# Side-chain choices for a minibinder against a DUF4258 protein

The site on this target, a DUF4258 domain-containing protein from Bacilli, posed a problem of mixed chemistry. Hydrophobic side chains lay among acidic, basic and neutral polar ones, spread over helices, strands and loops. Covering nonpolar surface is generally favorable, but stripping water from a polar neighbor is costly unless it receives a new partner.

The target sequence was: MIITKHAIQRFKERITSESPEVIRIFIEADVKSSTILYRLNNIEKRICNGVIYVLDCTNETTPKVITLYLAH

The starting binder, a helical protein of 79 residues, was: NPPPTPEIRERTRRRLERFFGGTIARNRARIAELRRSGKDPREYVILKRFLANFERVAREKLAAIGEIDTEAELEALFQ

Computed backbone of the complex, before any changes:
Amino acid sequence: MIITKHAIQRFKERITSESPEVIRIFIEADVKSSTILYRLNNIEKRICNGVIYVLDCTNETTPKVITLYLAH
Amino acid sequence: NPPPTPEIRERTRRRLERFFGGTIARNRARIAELRRSGKDPREYVILKRFLANFERVAREKLAAIGEIDTEAELEALFQ
Repeated sequence: MIITKHAIQRFKERITSESPEVIRIFIEADVKSSTILYRLNNIEKRICNGVIYVLDCTNETTPKVITLYLAH
Repeated sequence: NPPPTPEIRERTRRRLERFFGGTIARNRARIAELRRSGKDPREYVILKRFLANFERVAREKLAAIGEIDTEAELEALFQ
């Protein structure tokens, strides 16, 4: 799984400011535990405990987390 | 091809404890500050969830050290 610099920056802004290594570990664990909300073409949205993750699944073996935001 | 030695496993444990320990301590301190001030109830809830998940992941990885039979899989704990 690839986690973009943009997703890391959004995590720092919206959850907590930690190192990229810590943020990647958390995001990977959260996405692994997440539930699919929906998928349109290669864009998949998943939710885990109030956080929505947006994934680019063009390469299905290496999905890319492109952003995240808090569900209201 | 031999399994990881006890020394390698103990070094892996110490490395994981250092990696997780700093983040856990820092975020526990932030949570205590948010609880004391009462200023950001949403941030407090989000940060408690973050820390609970992070602590769970830390426990799972530490417990896995003794069950892993290759150095490559031990190194994968950091990925």

All structures and effects on binding described here were computed, and none was checked by experiment. In the starting model, binder helix 1 lay against target residues T16, E18, E21, V22 and I25, while helix 2 crossed target I15, F26, D30 and L70. Each step introduced one or more mutations into the current lead, the best design up to that point, and was judged against it.

Step 1. F20W was predicted to diminish binding. In binder helix 1, F20 had only grazed target I25, and with tryptophan there the binder could not be placed reliably on the target. The larger indole may have been hard to accommodate at the edge of the interface. The starting design remained the current lead.

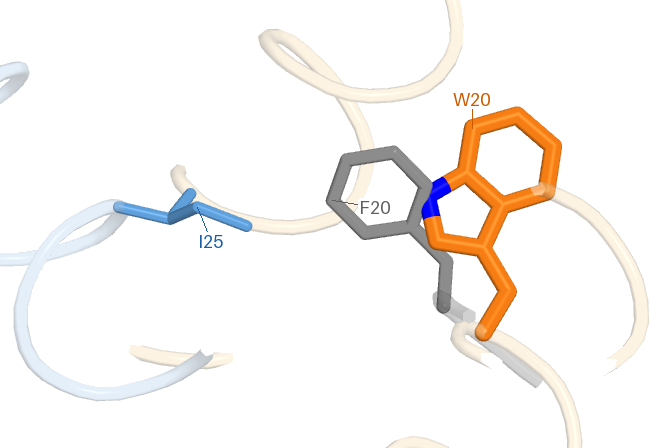
F20W is shown beside target I25, with the old side chain in gray, the new one in orange and the target in blue. The close-ups each come from a single predicted structure, whose polar contacts are dashed; the description keeps to bonds found in a majority of the models.

Step 2. L47F gave a poorer predicted binder and was dropped. L47, in binder helix 2, had rested against target T16, whereas the phenylalanine variant yielded no dependable model of the complex. Both side chains are hydrophobic, so the difficulty plausibly lay in fitting a broad, rigid ring against this target loop.

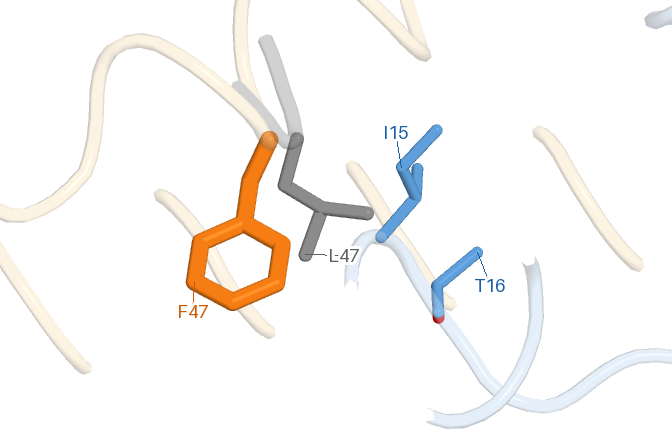
L47F is shown with target I15 and T16.

Step 3. F54Y was also predicted to diminish binding. F54 of helix 2 had lain against target V22, and the tyrosine left the binding arrangement uncertain. Tyrosine adds only a hydroxyl, but a valine side chain offers that group no hydrogen bond, which may explain the penalty. The current lead kept F54.

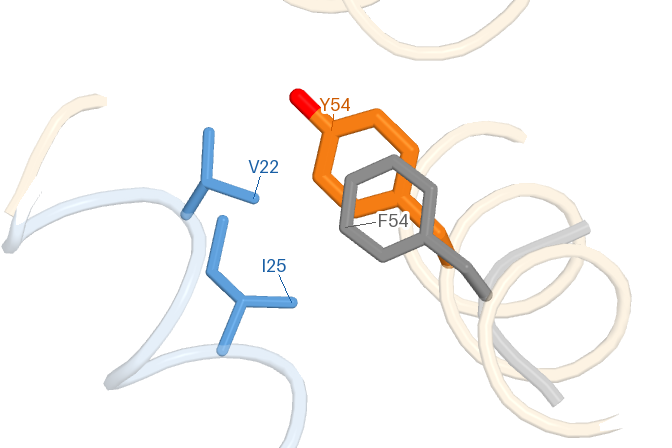
F54Y is shown with target V22 and I25.

Step 4. T23N/I46L/F50V made a poorer predicted binder and was discarded. Binder T23 in helix 1 had contacted target E18. In helix 2, I46 had met target I15 and L70, and F50 had spanned target F11, I15, T16 and F26. The mutant's placement was too uncertain for new contacts to be read. Reshaping two hydrophobic side chains may have spoiled the fit, but the loss could not be assigned to any one of the three mutations.

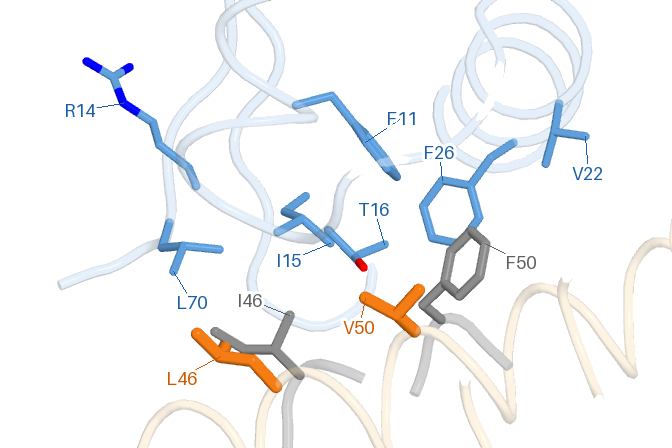
F50V and I46L are shown among target F11, R14, I15, T16, V22, F26 and L70.

Step 5. I65V was predicted to boost binding, and the variant became the current lead. Neither side chain at this helix 2 position made consistent contact with the target. Elsewhere, binder F20 settled against target I25, binder F54 reached target F26, and binder N53 gained a hydrogen bond to target N49, while binder R42 left target L70. The benefit was presumably indirect, perhaps because a smaller side chain let the binder's helices settle differently.

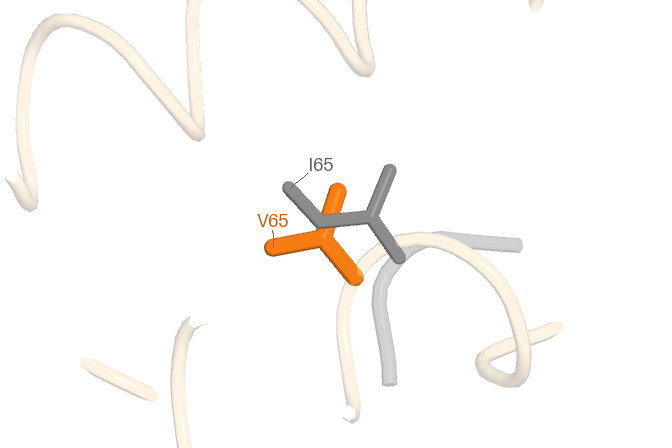
I65V is shown with no target residue near enough to be drawn.

Step 6. R26K/F78I was a poorer predicted binder than the current lead and was not kept. In helix 1, K26 preserved the arginine's salt bridge with target E18 and added a hydrogen bond to the backbone of target S17. In helix 3, I78 brushed target I25 as lightly as F78 had. These contacts did not explain the decline, and either mutation could have caused it.

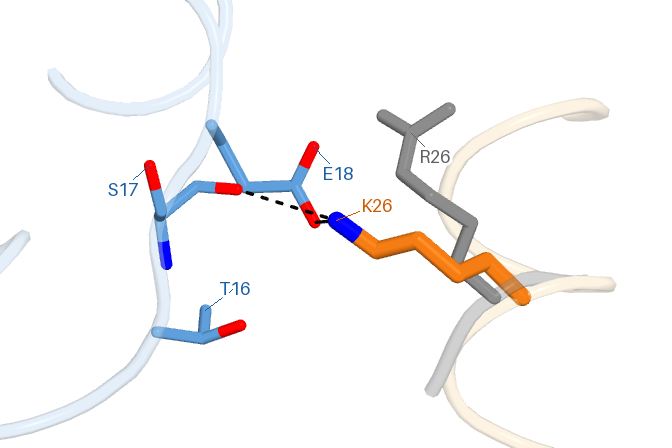
R26K is shown with target T16, S17 and E18.

Step 7. F78Y was predicted to diminish binding sharply, so F78 stayed. The phenylalanine had made only glancing contact with target I25, yet tyrosine left no trustworthy model of the complex. So slight a contact hardly accounted for so large an effect. One possibility was that the ring helped hold the binder's own helices together, in surroundings unsuited to a hydroxyl.

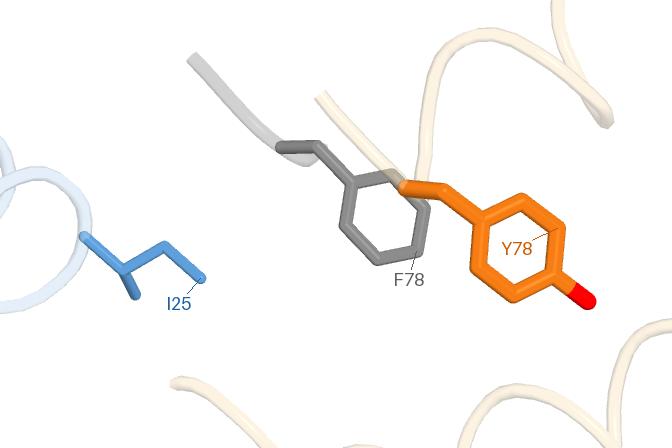
F78Y is shown beside target I25.

Step 8. N53L produced a far poorer predicted binder and was rejected. N53 in helix 2 had touched target F26 and formed a hydrogen bond with target N49, and the leucine variant could not be positioned with confidence. Leucine is close to asparagine in size, but its side chain cannot form hydrogen bonds. The position probably needed a polar group to face target N49 and the nearby D30.

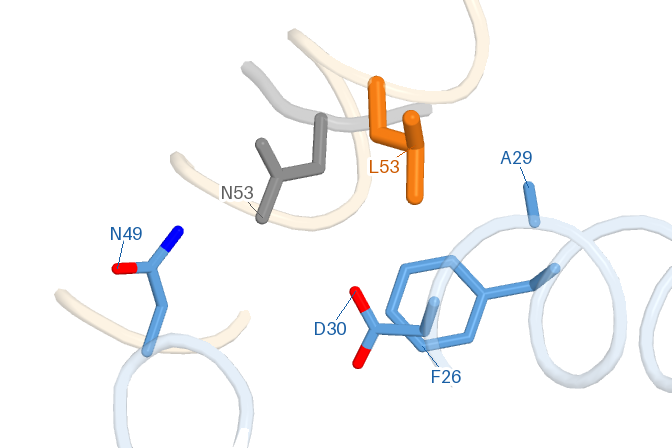
N53L is shown with target F26, A29, D30 and N49.

Step 9. E43R was predicted to boost binding greatly and was carried forward. E43 in helix 2 had had no regular partner on the target, and R43 only skimmed target R14 and I15, but the binder shifted on the site. Binder R30 gained hydrogen bonds to target T16 and the backbone of S17, and binder T23 traded a hydrogen bond with target E18 for contact with target F26. Binder F50 and N53 lost touch with target T16 and F26, respectively. Replacing a negative charge with a positive one may have suited a site rich in acidic residues and favored the new position.

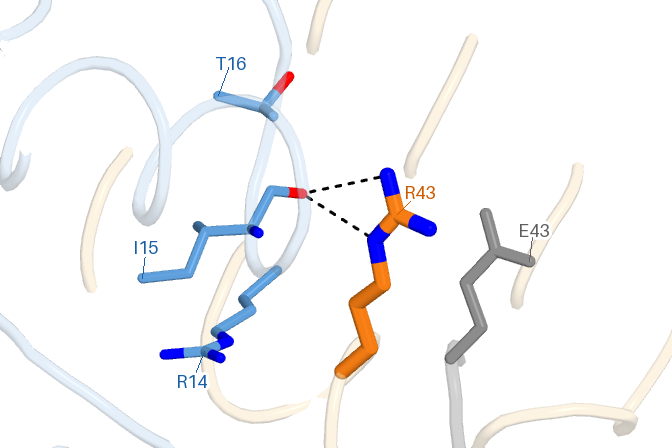
E43R is shown with target R14, I15 and T16.

Step 10. With R43Y, the design became a much poorer predicted binder. Tyrosine replaced the arginine's light contacts with a hydrogen bond to the backbone of target I15. However, binder T23 returned from target F26 to its hydrogen bond with E18, binder F50 regained target T16, binder R30 lost its bond to target S17, and binder I46 lost target V51. This partial reversal of step 9 suggested that the positive charge mattered more than one added hydrogen bond. R43 was retained.

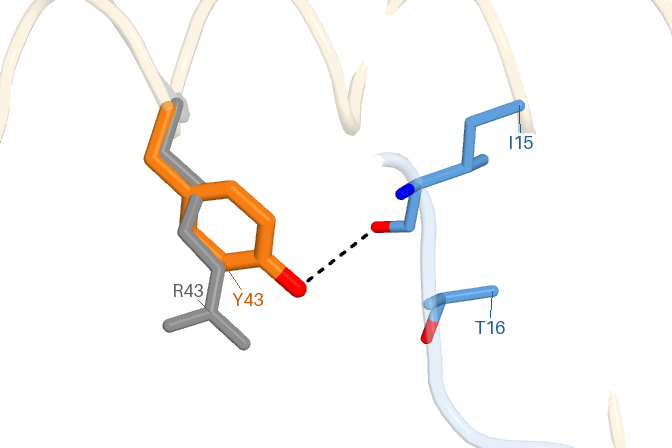
R43Y is shown with target I15 and T16, with the earlier binder superimposed on the new pose.

Step 11. F19V/L47K/R49M was predicted to diminish binding and was set aside. F19 in helix 1 had covered target E21, V22 and I25, whereas V19 scarcely reached E21 and I25. In helix 2, K47 formed a hydrogen bond with target T16 where leucine had simply rested, and M49 met target V51 and L70 where arginine had met N49. Binder F50 and N53 gained contacts, but binder N27 and R30 lost their hydrogen bonds to target T16, and binder T23 left target F26. Thinner coverage by V19 or competition from K47 for T16 could have contributed, though neither was isolated.

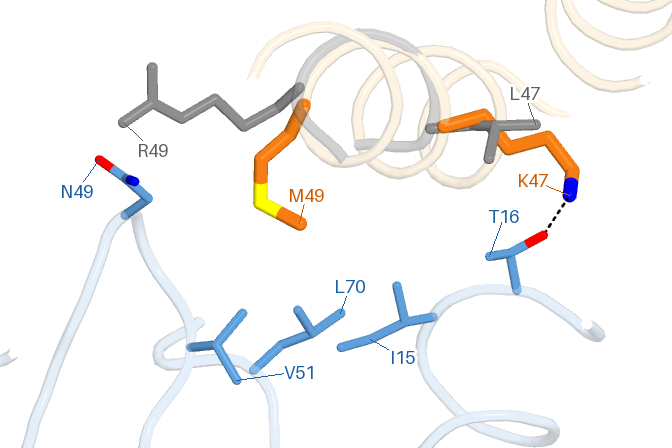
R49M and L47K are shown with target I15, T16, N49, V51 and L70, with the earlier binder superimposed on the new pose.

Step 12. T23A/F50S gave a better predicted binder, which became the current lead. Binder T23 had touched target E18, V22 and F26, and alanine kept only V22. Binder F50 had contacted target F11, I15, F26, D30 and V51, whereas serine stayed against F26 and formed a hydrogen bond with D30. Binder R43, L51 and N53 gained packing against target I15, F26 and A29, respectively, while binder V57 lost target I25. A hydroxyl plausibly suited the aspartate better than a ring did, and smaller side chains may have let their neighbors approach. Valine, tried at position 50 in step 4, could not have made that hydrogen bond, but the credit here belonged to the pair.

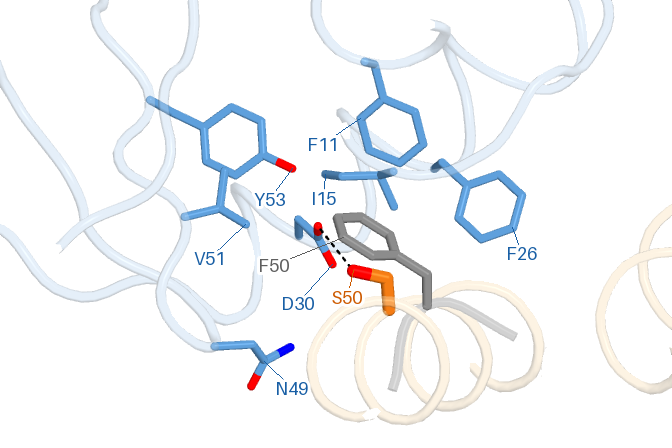
F50S is shown among target F11, I15, F26, D30, N49, V51 and Y53.

Step 13. R30K left predicted binding about the same, and the current lead stood. At this helix 1 position, lysine reproduced the arginine's hydrogen bonds to target T16 and the backbone of S17, along with its salt bridge to E18. Both side chains are long and positively charged, consistent with an even exchange.

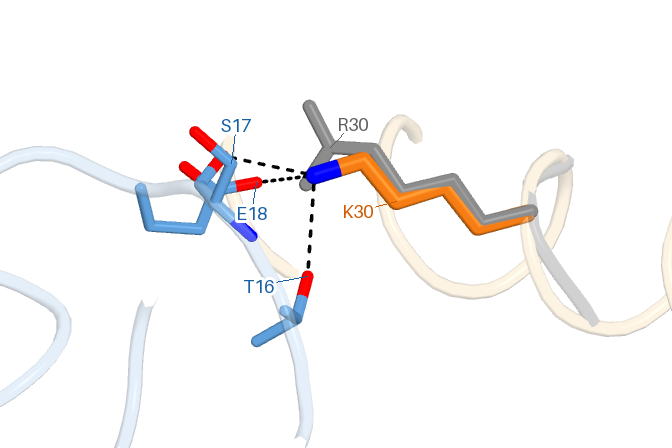
R30K is shown with target T16, S17 and E18.

Step 14. R30T made no appreciable difference to predicted binding and was not adopted. The short threonine gave up all of the arginine's bonds to target T16, S17 and E18, while binder R42 picked up target H72 and binder L47 picked up target F26. Those gains may have compensated, or the lost bonds may have been worth little, as is common where water competes for polar groups.

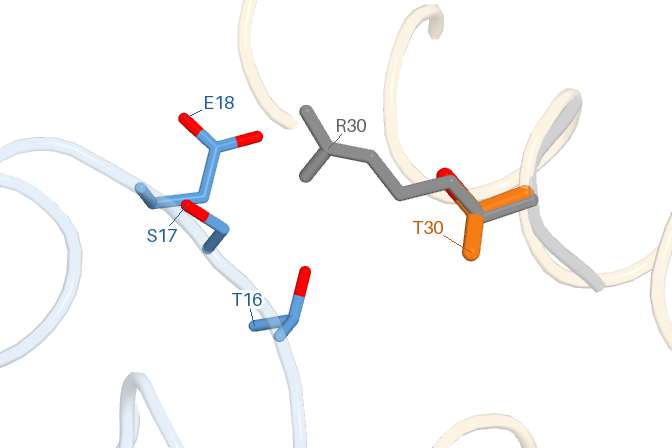
R30T is shown with target T16, S17 and E18.

Step 15. R26L was about as good a predicted binder as the current lead, which kept its arginine. The salt bridge from binder R26 to target E18 gave way to a faint leucine contact, and binder R30 lost its bridge to E18 as well. Pairing with this glutamate therefore seemed to contribute little. That tolerance also cast suspicion on F78I in step 6, without proving it responsible.

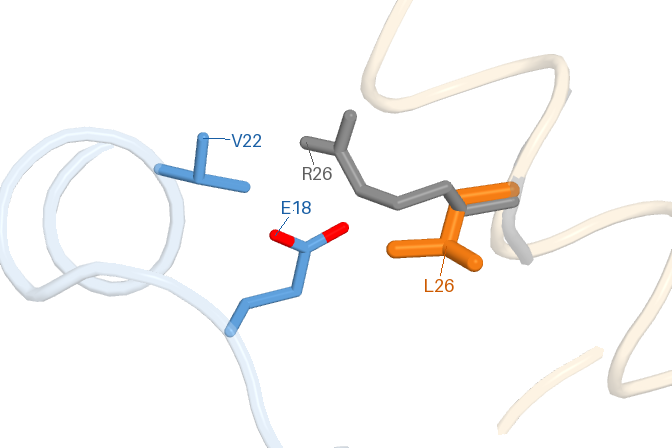
R26L is shown with target E18 and V22.

Step 16. After R30E, predicted binding was essentially unchanged, and R30 stayed. Glutamate held none of the arginine's contacts with target T16, S17 and E18, and binder R43 moved its hydrogen bond from the backbone of target E13 to that of I15. Since even a charge reversal was tolerated here, the benefit of E43R probably depended on its location more than on the binder's net charge.

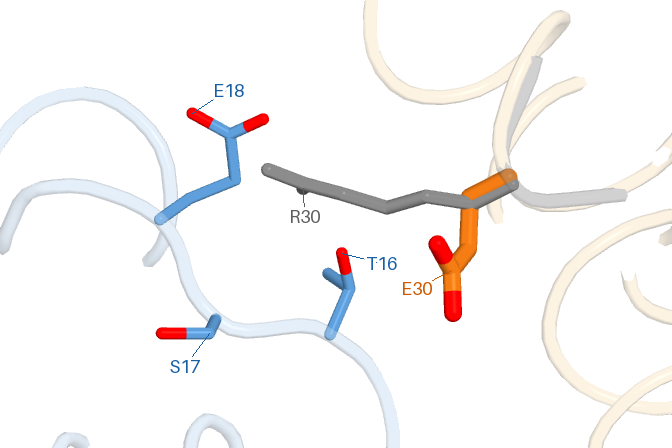
R30E is shown with target T16, S17 and E18.

Step 17. F20L/R49Q/I68L was predicted to boost binding, and all three mutations entered the current lead. Binder L20 touched target I25 more lightly than F20 had, Q49 lay against target N49 as R49 had, and loop position 68 had no lasting target contact before or after. Binder K61 gained a contact with target I25. A subtle adjustment of the helices was possible, but the contacts offered little explanation and singled out no mutation.

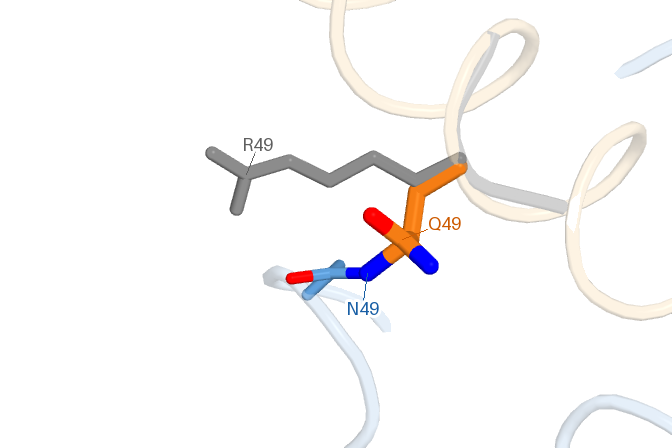
R49Q is shown beside target N49.

Step 18. F19M/N27S/R42Y had little net effect on predicted binding and was not carried forward. Binder M19 kept target E21 but lost V22 and I25. In helix 1, S27 lacked the asparagine's hydrogen bonds to target T16 and E18 and only just reached E18 and F26. In helix 2, Y42 lay against target H72, replacing the arginine's contact with L70 and hydrogen bond to the backbone of A71. Binder L51 also lost target F26. The contacts did not explain why these losses cost so little, and opposing effects may have canceled.

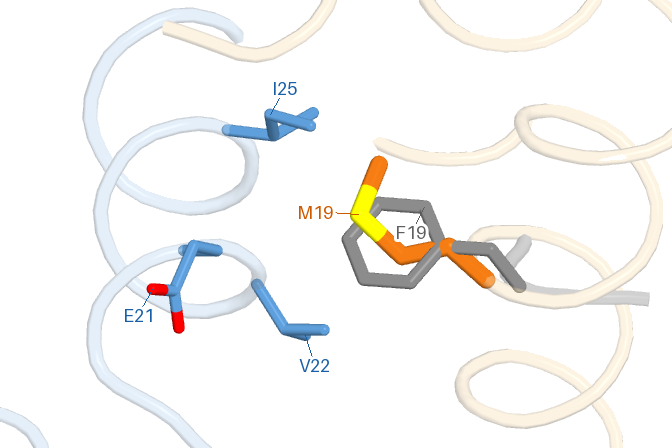
F19M is shown with target E21, V22 and I25.

The best design overall came from step 17. It carried F20L/T23A/E43R/R49Q/F50S/I65V/I68L and was a far better predicted binder than the start, with a confidently modeled interface.

Its sequence was: NPPPTPEIRERTRRRLERFLGGAIARNRARIAELRRSGKDPRRYVILKQSLANFERVAREKLAAVGELDTEAELEALFQ

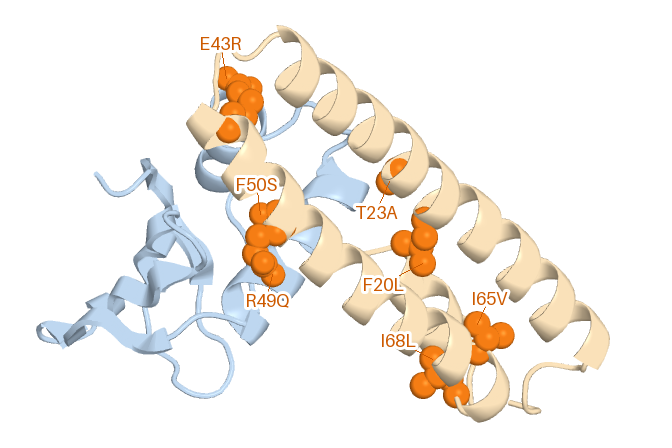
The whole final complex is shown with the target in pale blue, the binder in pale orange and the side chains that differ from the start as orange spheres.

The predictions favored a binder whose helix 2 carried most of the interface, with nonpolar side chains over the target's hydrophobic patches. In the best design, binder I46 covered target I15, V51 and L70, while binder L51 and F54, joined by F19 and A23 from helix 1, covered the patch formed by target V22, I25 and F26. Beside that patch, polar partners were favored: binder S50 and N53 both formed hydrogen bonds with target D30, binder N53 and R56 bonded to target S33, and binder E60 paired with target K32.

The clearest predicted preferences on the binder were arginine at 43, which ended up against target I15 and bonded to the backbone of E13, and asparagine over leucine at 53. Valine at 65 was favored without steady target contact. Small residues at 23 and 50 were supported only as a pair, and L20, Q49 and L68 only as a group. Positions 26 and 30 could each give up their salt bridge with little predicted cost. The predictions argued against glutamate or tyrosine at 43, tryptophan at 20, phenylalanine at 47, and adding a hydroxyl to the phenylalanine at 54 or 78.